# Side-chain swaps in a minibinder for an AraC-like protein

The target is an AraC-like DNA-binding protein from Sphingobacterium, possibly just one domain of it.

Target sequence: MNIIVSNMVCNRCIMVIEQILDSLDIKDYTVVMGQIKLSEDIPVDKMKNLTNKLHKVGFEVLEDKTEKTIASIKAAVVQYLDELANGEPLKMSSYITQHVYYDYSYLSYIFSKTANITIEKYFIELRVDKAKELLKYSSSDVSSIAHKLGFSSPQHFANQFKQYVGVTPSAFRKLHDVR

Starting binder: GESREEREVRRSYFENIEYEYRKKMAFLLEALRRAREAGEDELVRIVQSVKEQNERDFAEAERRYG

Modelled complex:
Amino acid sequence: MNIIVSNMVCNRCIMVIEQILDSLDIKDYTVVMGQIKLSEDIPVDKMKNLTNKLHKVGFEVLEDKTEKTIASIKAAVVQYLDELANGEPLKMSSYITQHVYYDYSYLSYIFSKTANITIEKYFIELRVDKAKELLKYSSSDVSSIAHKLGFSSPQHFANQFKQYVGVTPSAFRKLHDVR
Amino acid sequence: GESREEREVRRSYFENIEYEYRKKMAFLLEALRRAREAGEDELVRIVQSVKEQNERDFAEAERRYG
């Protein structure tokens, strides 16, 4: 059972949702940005209680077809990012339309109008977060990281990373070197 | 010895951490306001706990990079 949730704007949202699930004695869950994944369906009364508690802290459970399409686009972008390290041959737009059966111009329009962010900006934000993980937790050099994440060059990677994080990849790694 | 350039890098990094902290705190304060308005004592406790963790994480970042 997958529950699509709007207004998850940061990782602290995941913590709040996880603690709400625990408080309702709901087990065997995974919470990711935009989704609550349950191993089994929950009773209707628990689902109503969960939905009400989520609403009372500013989340919304999505039932609308358009909103479900937005969540499907986000999932496809996450999957695309993971496939770049494996040499994914498709552009992101083509990859998305293979997984969400609409024209890309339509998907781009409804995503930016409904989610208040372009698909391209959303992808950039996810890719930067992955870059932070690789810089902190691997010994891969900056050039290898740029290649794994599908950057056209190490310079493109460094520029975009600095724009979003405030420092270069090399400086970020140095700041997180606790040894 | 921290060089001028090293100080500027650390300051720029901390400013980004501070921006992210304020964004997270804005969400948590609104969630807390909503939970209190709804009279949901357990939700208030949950949001307060996450808010306190966010504050602890920022205090550590301030100590290290501030």

All structures and binding effects here come from computation rather than measurement.

1. With D57Y, the binder is predicted to bind the target less tightly. Asp57, on the binder's second helix, forms a salt bridge with target Arg12. Tyrosine is bulkier and uncharged, and the candidate cannot be placed reliably. Losing the charge pair is a plausible cause, and the starting design remains the incumbent.

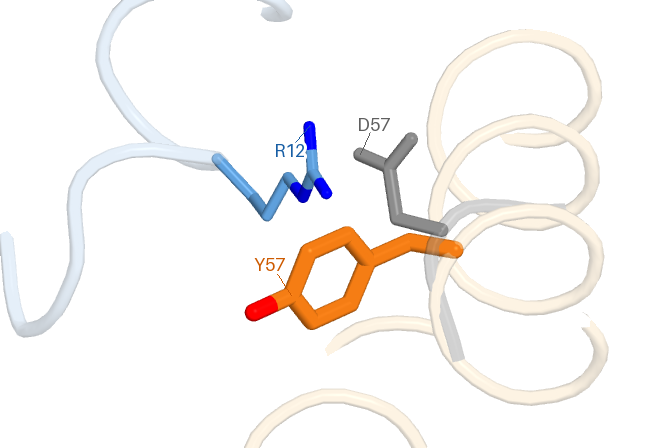
D57Y overlaid on the earlier pose near target Arg12, with the old side chain gray, the new one orange and target residues blue. Dashes in these pictures mark polar contacts in a single prediction; the description keeps to bonds found in a majority of the models.

2. The S12Q, N54S, D57K variant's predicted binding falls far short of the incumbent's. In the incumbent, Ser12 hydrogen-bonds to the backbone of target Gly166, while Asn54 and Asp57 both hold target Arg12. Shortening one of that arginine's partners and making the other positive could undo the site, but no dependable pose emerges and the swaps cannot be judged separately.

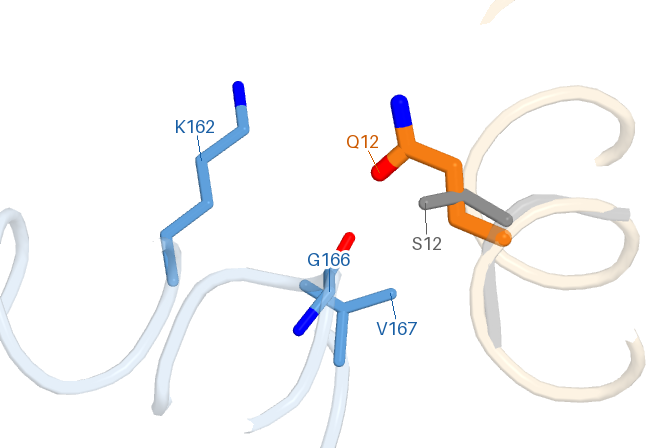
S12Q overlaid on the earlier pose, with target Lys162, Gly166 and Val167.

3. Consider S12L, which is predicted to improve binding. On the binder's first helix, leucine gives up serine's hydrogen bond and only grazes target Gly166. These contacts do not explain the gain, though leucine generally favors a helix more than serine does. This candidate becomes the incumbent.

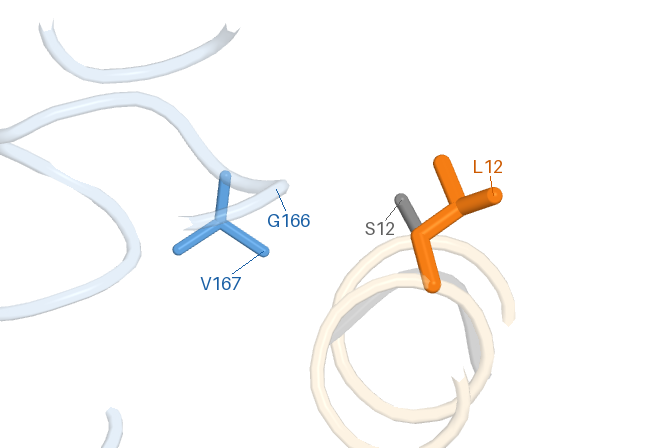
S12L beside target Gly166 and Val167.

4. With K24S, E40D and E42A, the modelled binder holds the target far more tightly. Binder Lys24 touches target Cys10 and hydrogen-bonds to Asn11, but also puts a positive charge beside Arg12. Serine rests against that arginine with no such repulsion. In the binder's loop, Asp40 keeps glutamate's salt bridges to target Lys53 and Lys56, while Ala42 gives up a bridge to Lys53. The pose also shifts: the first helix loses contacts with target Val167 and Lys174, and binder Glu15 gains contacts with target Ser138 and Ser140. Relieved repulsion may contribute, but no swap is tested alone. All three join S12L in the new incumbent.

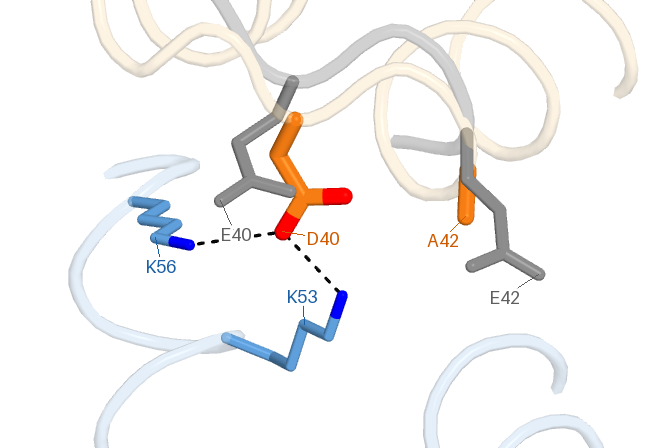
E40D and E42A near target Lys53 and Lys56, with the old binder laid onto the new pose.

5. The E15Q, R34M, I46F variant greatly underperforms the incumbent in predicted binding. Binder Gln15 still hydrogen-bonds to target Ser140, but trades that residue's backbone for Ser139's and leaves Ser138. Binder Met34 adds target Lys56 to arginine's contacts with Val57 and Gly58. Binder Phe46 reaches past target Gln19 and Ile20 to Ser23, while binder Phe27 loses target Val16. Touching more residues need not mean fitting better, and the culprit is unclear.

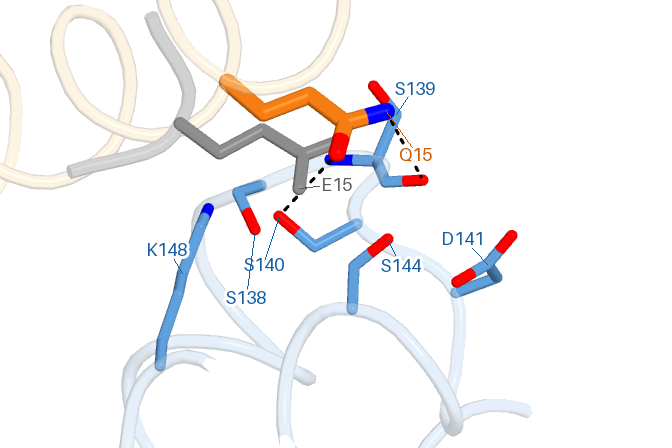
E15Q among target Ser138, Ser139, Ser140 and Asp141.

6. Consider E15T, A35D and S49A, which together are expected to worsen binding sharply. Threonine is probably too short to reproduce Glu15's hydrogen bonds to target Ser140. Aspartate puts a charge where binder Ala35 skims target Lys56 and Val57, and binder Ser49 has only a faint contact with target Gln19 to lose. The candidate has no trustworthy pose, so these explanations stay tentative.

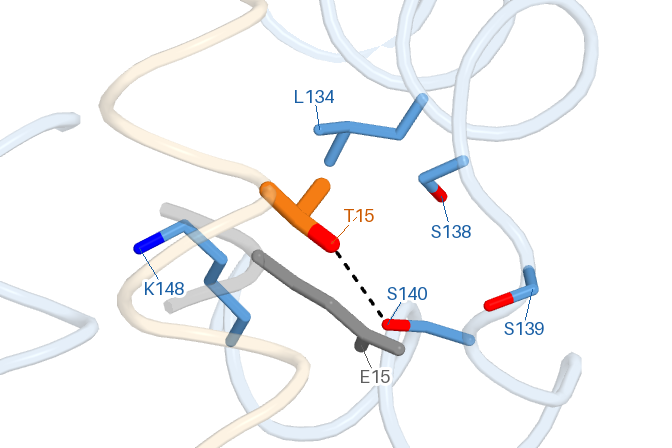
E15T with target Leu134, Ser138, Ser139 and Ser140.

7. With R11N, the binder is predicted to bind about as tightly as before. Binder Arg11 hydrogen-bonds to target Ser140, whereas the shorter asparagine finds no lasting partner. That bond seems dispensable, but with nothing gained the incumbent stays.

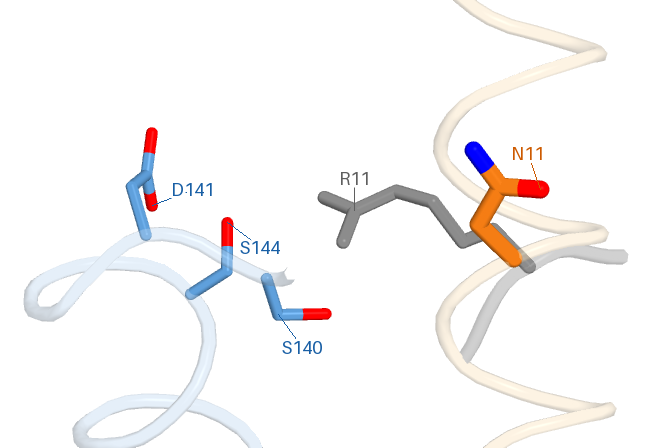
R11N near target Ser140, Asp141 and Ser144.

8. The D40N variant's computed binding trails the incumbent's. Asparagine is nearly the size of aspartate but neutral, so the binder's loop loses its salt bridges to target Lys53 and Lys56 and merely brushes them. Binder Phe27 also slips off target Val16. So small a change in shape suggests that the negative charge is what matters here.

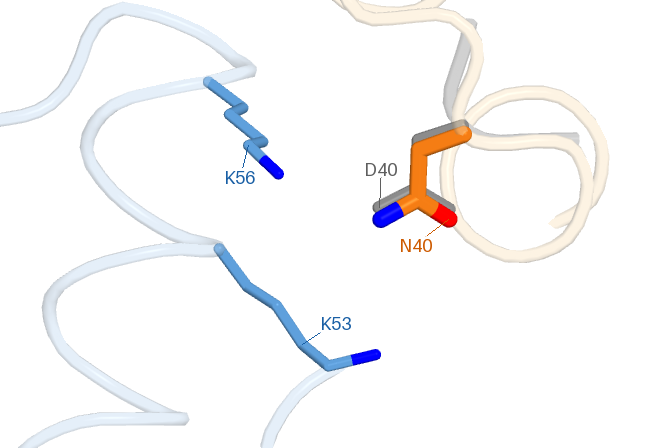
D40N facing target Lys53 and Lys56.

9. Consider L12I, which leaves predicted binding about the same. In the shifted pose, binder Leu12 lies against target Ser144. Isoleucine instead meets target Lys148, adding a backbone hydrogen bond, while binder Glu15 sits less snugly against target Ser140. The changes may cancel, and leucine stays.

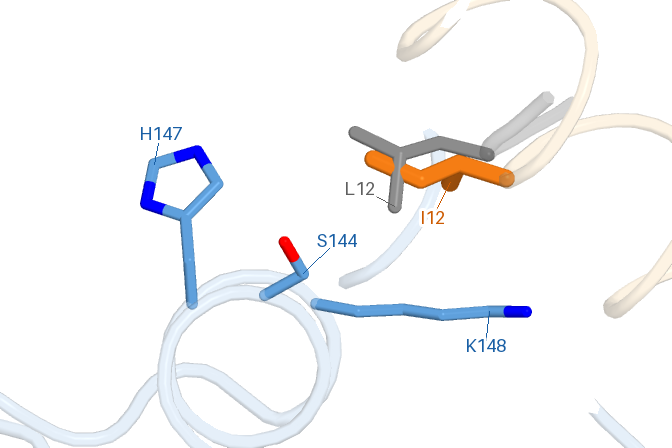
L12I near target Ser144, His147 and Lys148.

10. With E18Y, the binder appears in the model to bind about as tightly. Binder Glu18 hardly reaches target Tyr137, whereas the new ring settles against it. Meanwhile binder Glu15 loses its bond to the backbone of target Ser140, perhaps offsetting the aromatic contact. The swap is not kept.

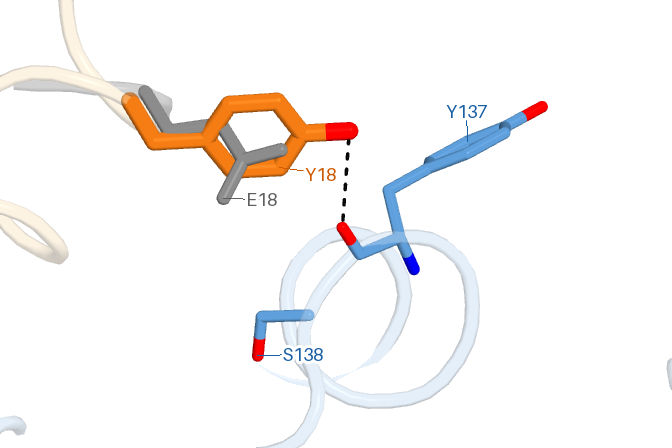
E18Y beside target Tyr137 and Ser138.

11. The R11Y variant's predicted binding parallels the incumbent's. Tyrosine replaces arginine's bond to target Ser140 with close contacts and hydrogen bonds across Ser139 and Ser140, and binder Glu15 gains a bond to target Ser138. Since neither removing nor adding contacts at binder position 11 changes the outcome, it probably contributes little. Arginine stays.

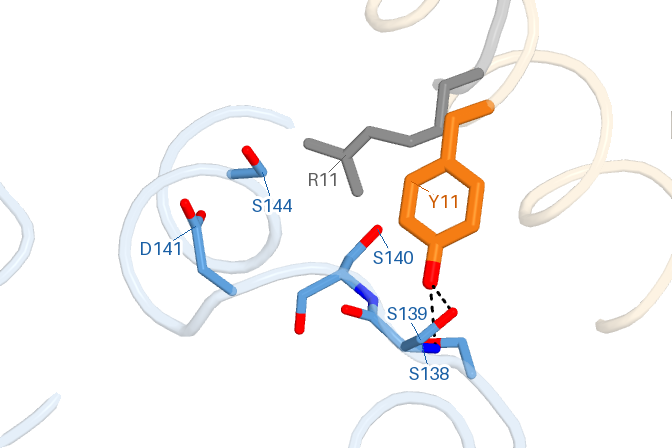
R11Y along target Ser138, Ser139 and Ser140.

12. Consider L12R, K23R and V47P, which together have little computed effect on binding. The binder's new Arg12 hydrogen-bonds to target Ser144. Its Arg23 gives up lysine's salt bridge to target Asp82, contact with Cys10 and bond to the Val9 backbone. Pro47, like the valine it replaces, scarcely meets the target, though proline usually strains a helix. Gains elsewhere, including a backbone bond between binder Ala35 and target Lys56, may balance the losses. The incumbent stands.

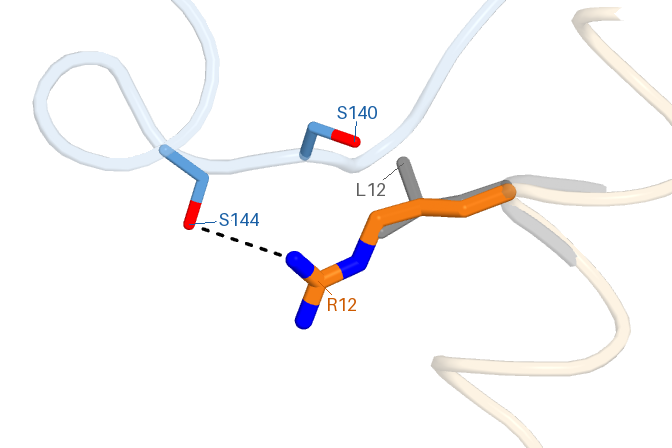
L12R near target Ser140 and Ser144, with the old binder laid onto the new pose.

13. With L28A, R34Q and D57E, the binder is expected to bind less tightly. Binder Ala28 loses leucine's contact with target Arg12. Binder Gln34 exchanges arginine's packing against target Val57 and Gly58 for a hydrogen bond to the Gly58 backbone, and Glu57 preserves the salt bridge to target Arg12. Lost packing is a reasonable suspect, though no swap is isolated.

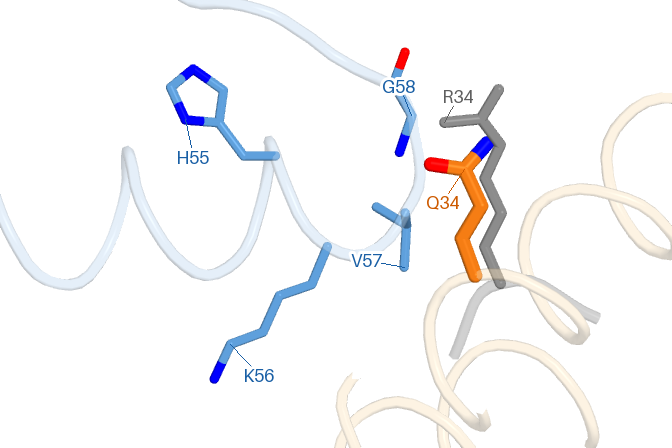
R34Q beside target Lys56, Val57 and Gly58.

14. The N16R, S24G, A31L variant is predicted to bind far more weakly than the incumbent. Binder Arg16 hydrogen-bonds to target Asn86 in place of Lys130, and Gly24 all but leaves target Arg12. Binder Leu31 extends alanine's contact with target Val57 to Val16 and Phe59, while binder Glu15 loses much of its hold on target Ser138 and Ser140. Leucine may crowd this hydrophobic patch, or glycine may loosen the helix.

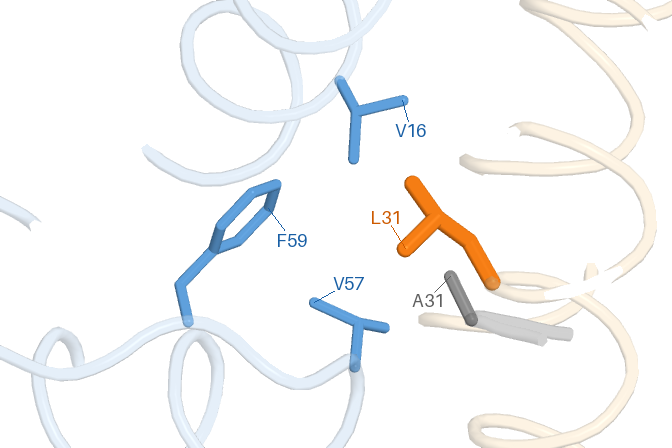
A31L among target Val16, Val57 and Phe59.

15. Consider E20D, I46L and V50S, which jointly worsen predicted binding. Binder Asp20 trades an unfavorable approach to target Asp82 for a hydrogen bond to Asn11, and Leu46 keeps isoleucine's contacts with target Gln19 and Ile20. Binder Ser50, however, loses valine's close fit against target Arg12, Met15 and Val16. A small polar residue on this greasy surface is the likeliest cost, though it is not tested alone.

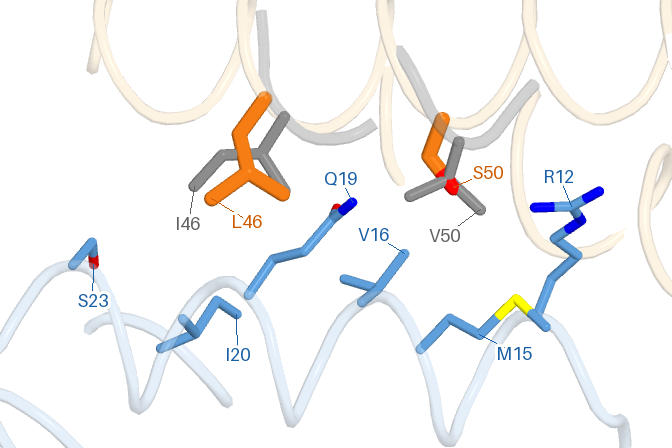
I46L and V50S against target Arg12, Met15, Val16, Gln19 and Ile20.

16. With I46G, the modelled binder holds the target less tightly. Removing the side chain abandons target Ile20 and leaves only a trace of contact with Gln19. Binder Val50 picks up Gln19, evidently without making up the loss. Both the missing packing and glycine's flexibility within the second helix could be responsible.

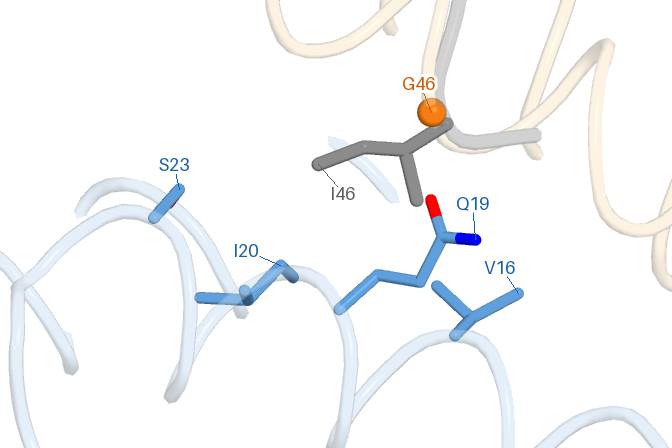
I46G facing target Val16, Gln19, Ile20 and Ser23.

The best design is candidate 4, which carries S12L, K24S, E40D and E42A. It is predicted to bind far better than the start, with a confidently modelled interface.

Final binder: GESREEREVRRLYFENIEYEYRKSMAFLLEALRRAREAGDDALVRIVQSVKEQNERDFAEAERRYG

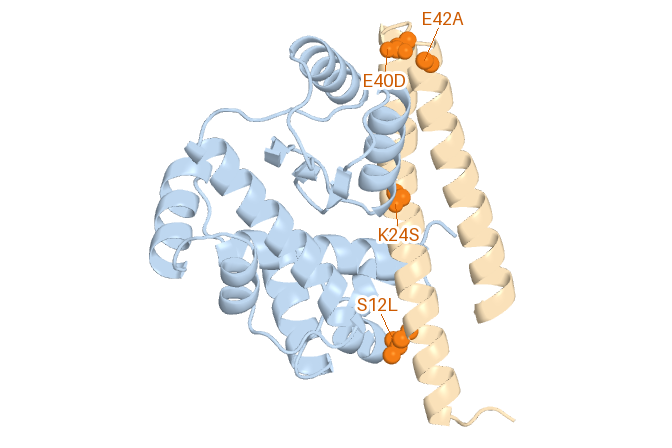
The final complex, with the target pale blue, the binder pale orange and side chains that differ from the start shown as orange spheres.

For this target, the predictions favor a hydrophobic center with matched charges around it. Binder Phe27, Ala31, Leu43, Ile46 and Val50 cover the surface formed by target Cys13, Met15, Val16, Ile20, Val57 and Phe59. Position 46 appears to need a real side chain, and the combined swaps hint at keeping position 50 nonpolar and position 31 small.

The models also favor an acid at binder position 40 for target Lys53 and Lys56. Around target Arg12 they favor an acid at binder position 57, alongside Asn54, Leu28 and a neutral Ser24. Binder Glu15 seems worth keeping against target Ser138 and Ser140, although it is only ever changed along with other residues. Leucine at position 12 is favored over the original serine, and isoleucine does about as well.

The predictions argue against removing those acids, putting glycine in the helical contact face or, more tentatively, placing positive charge beside target Arg12. Extra contacts at binder positions 11 and 18 bring no predicted benefit.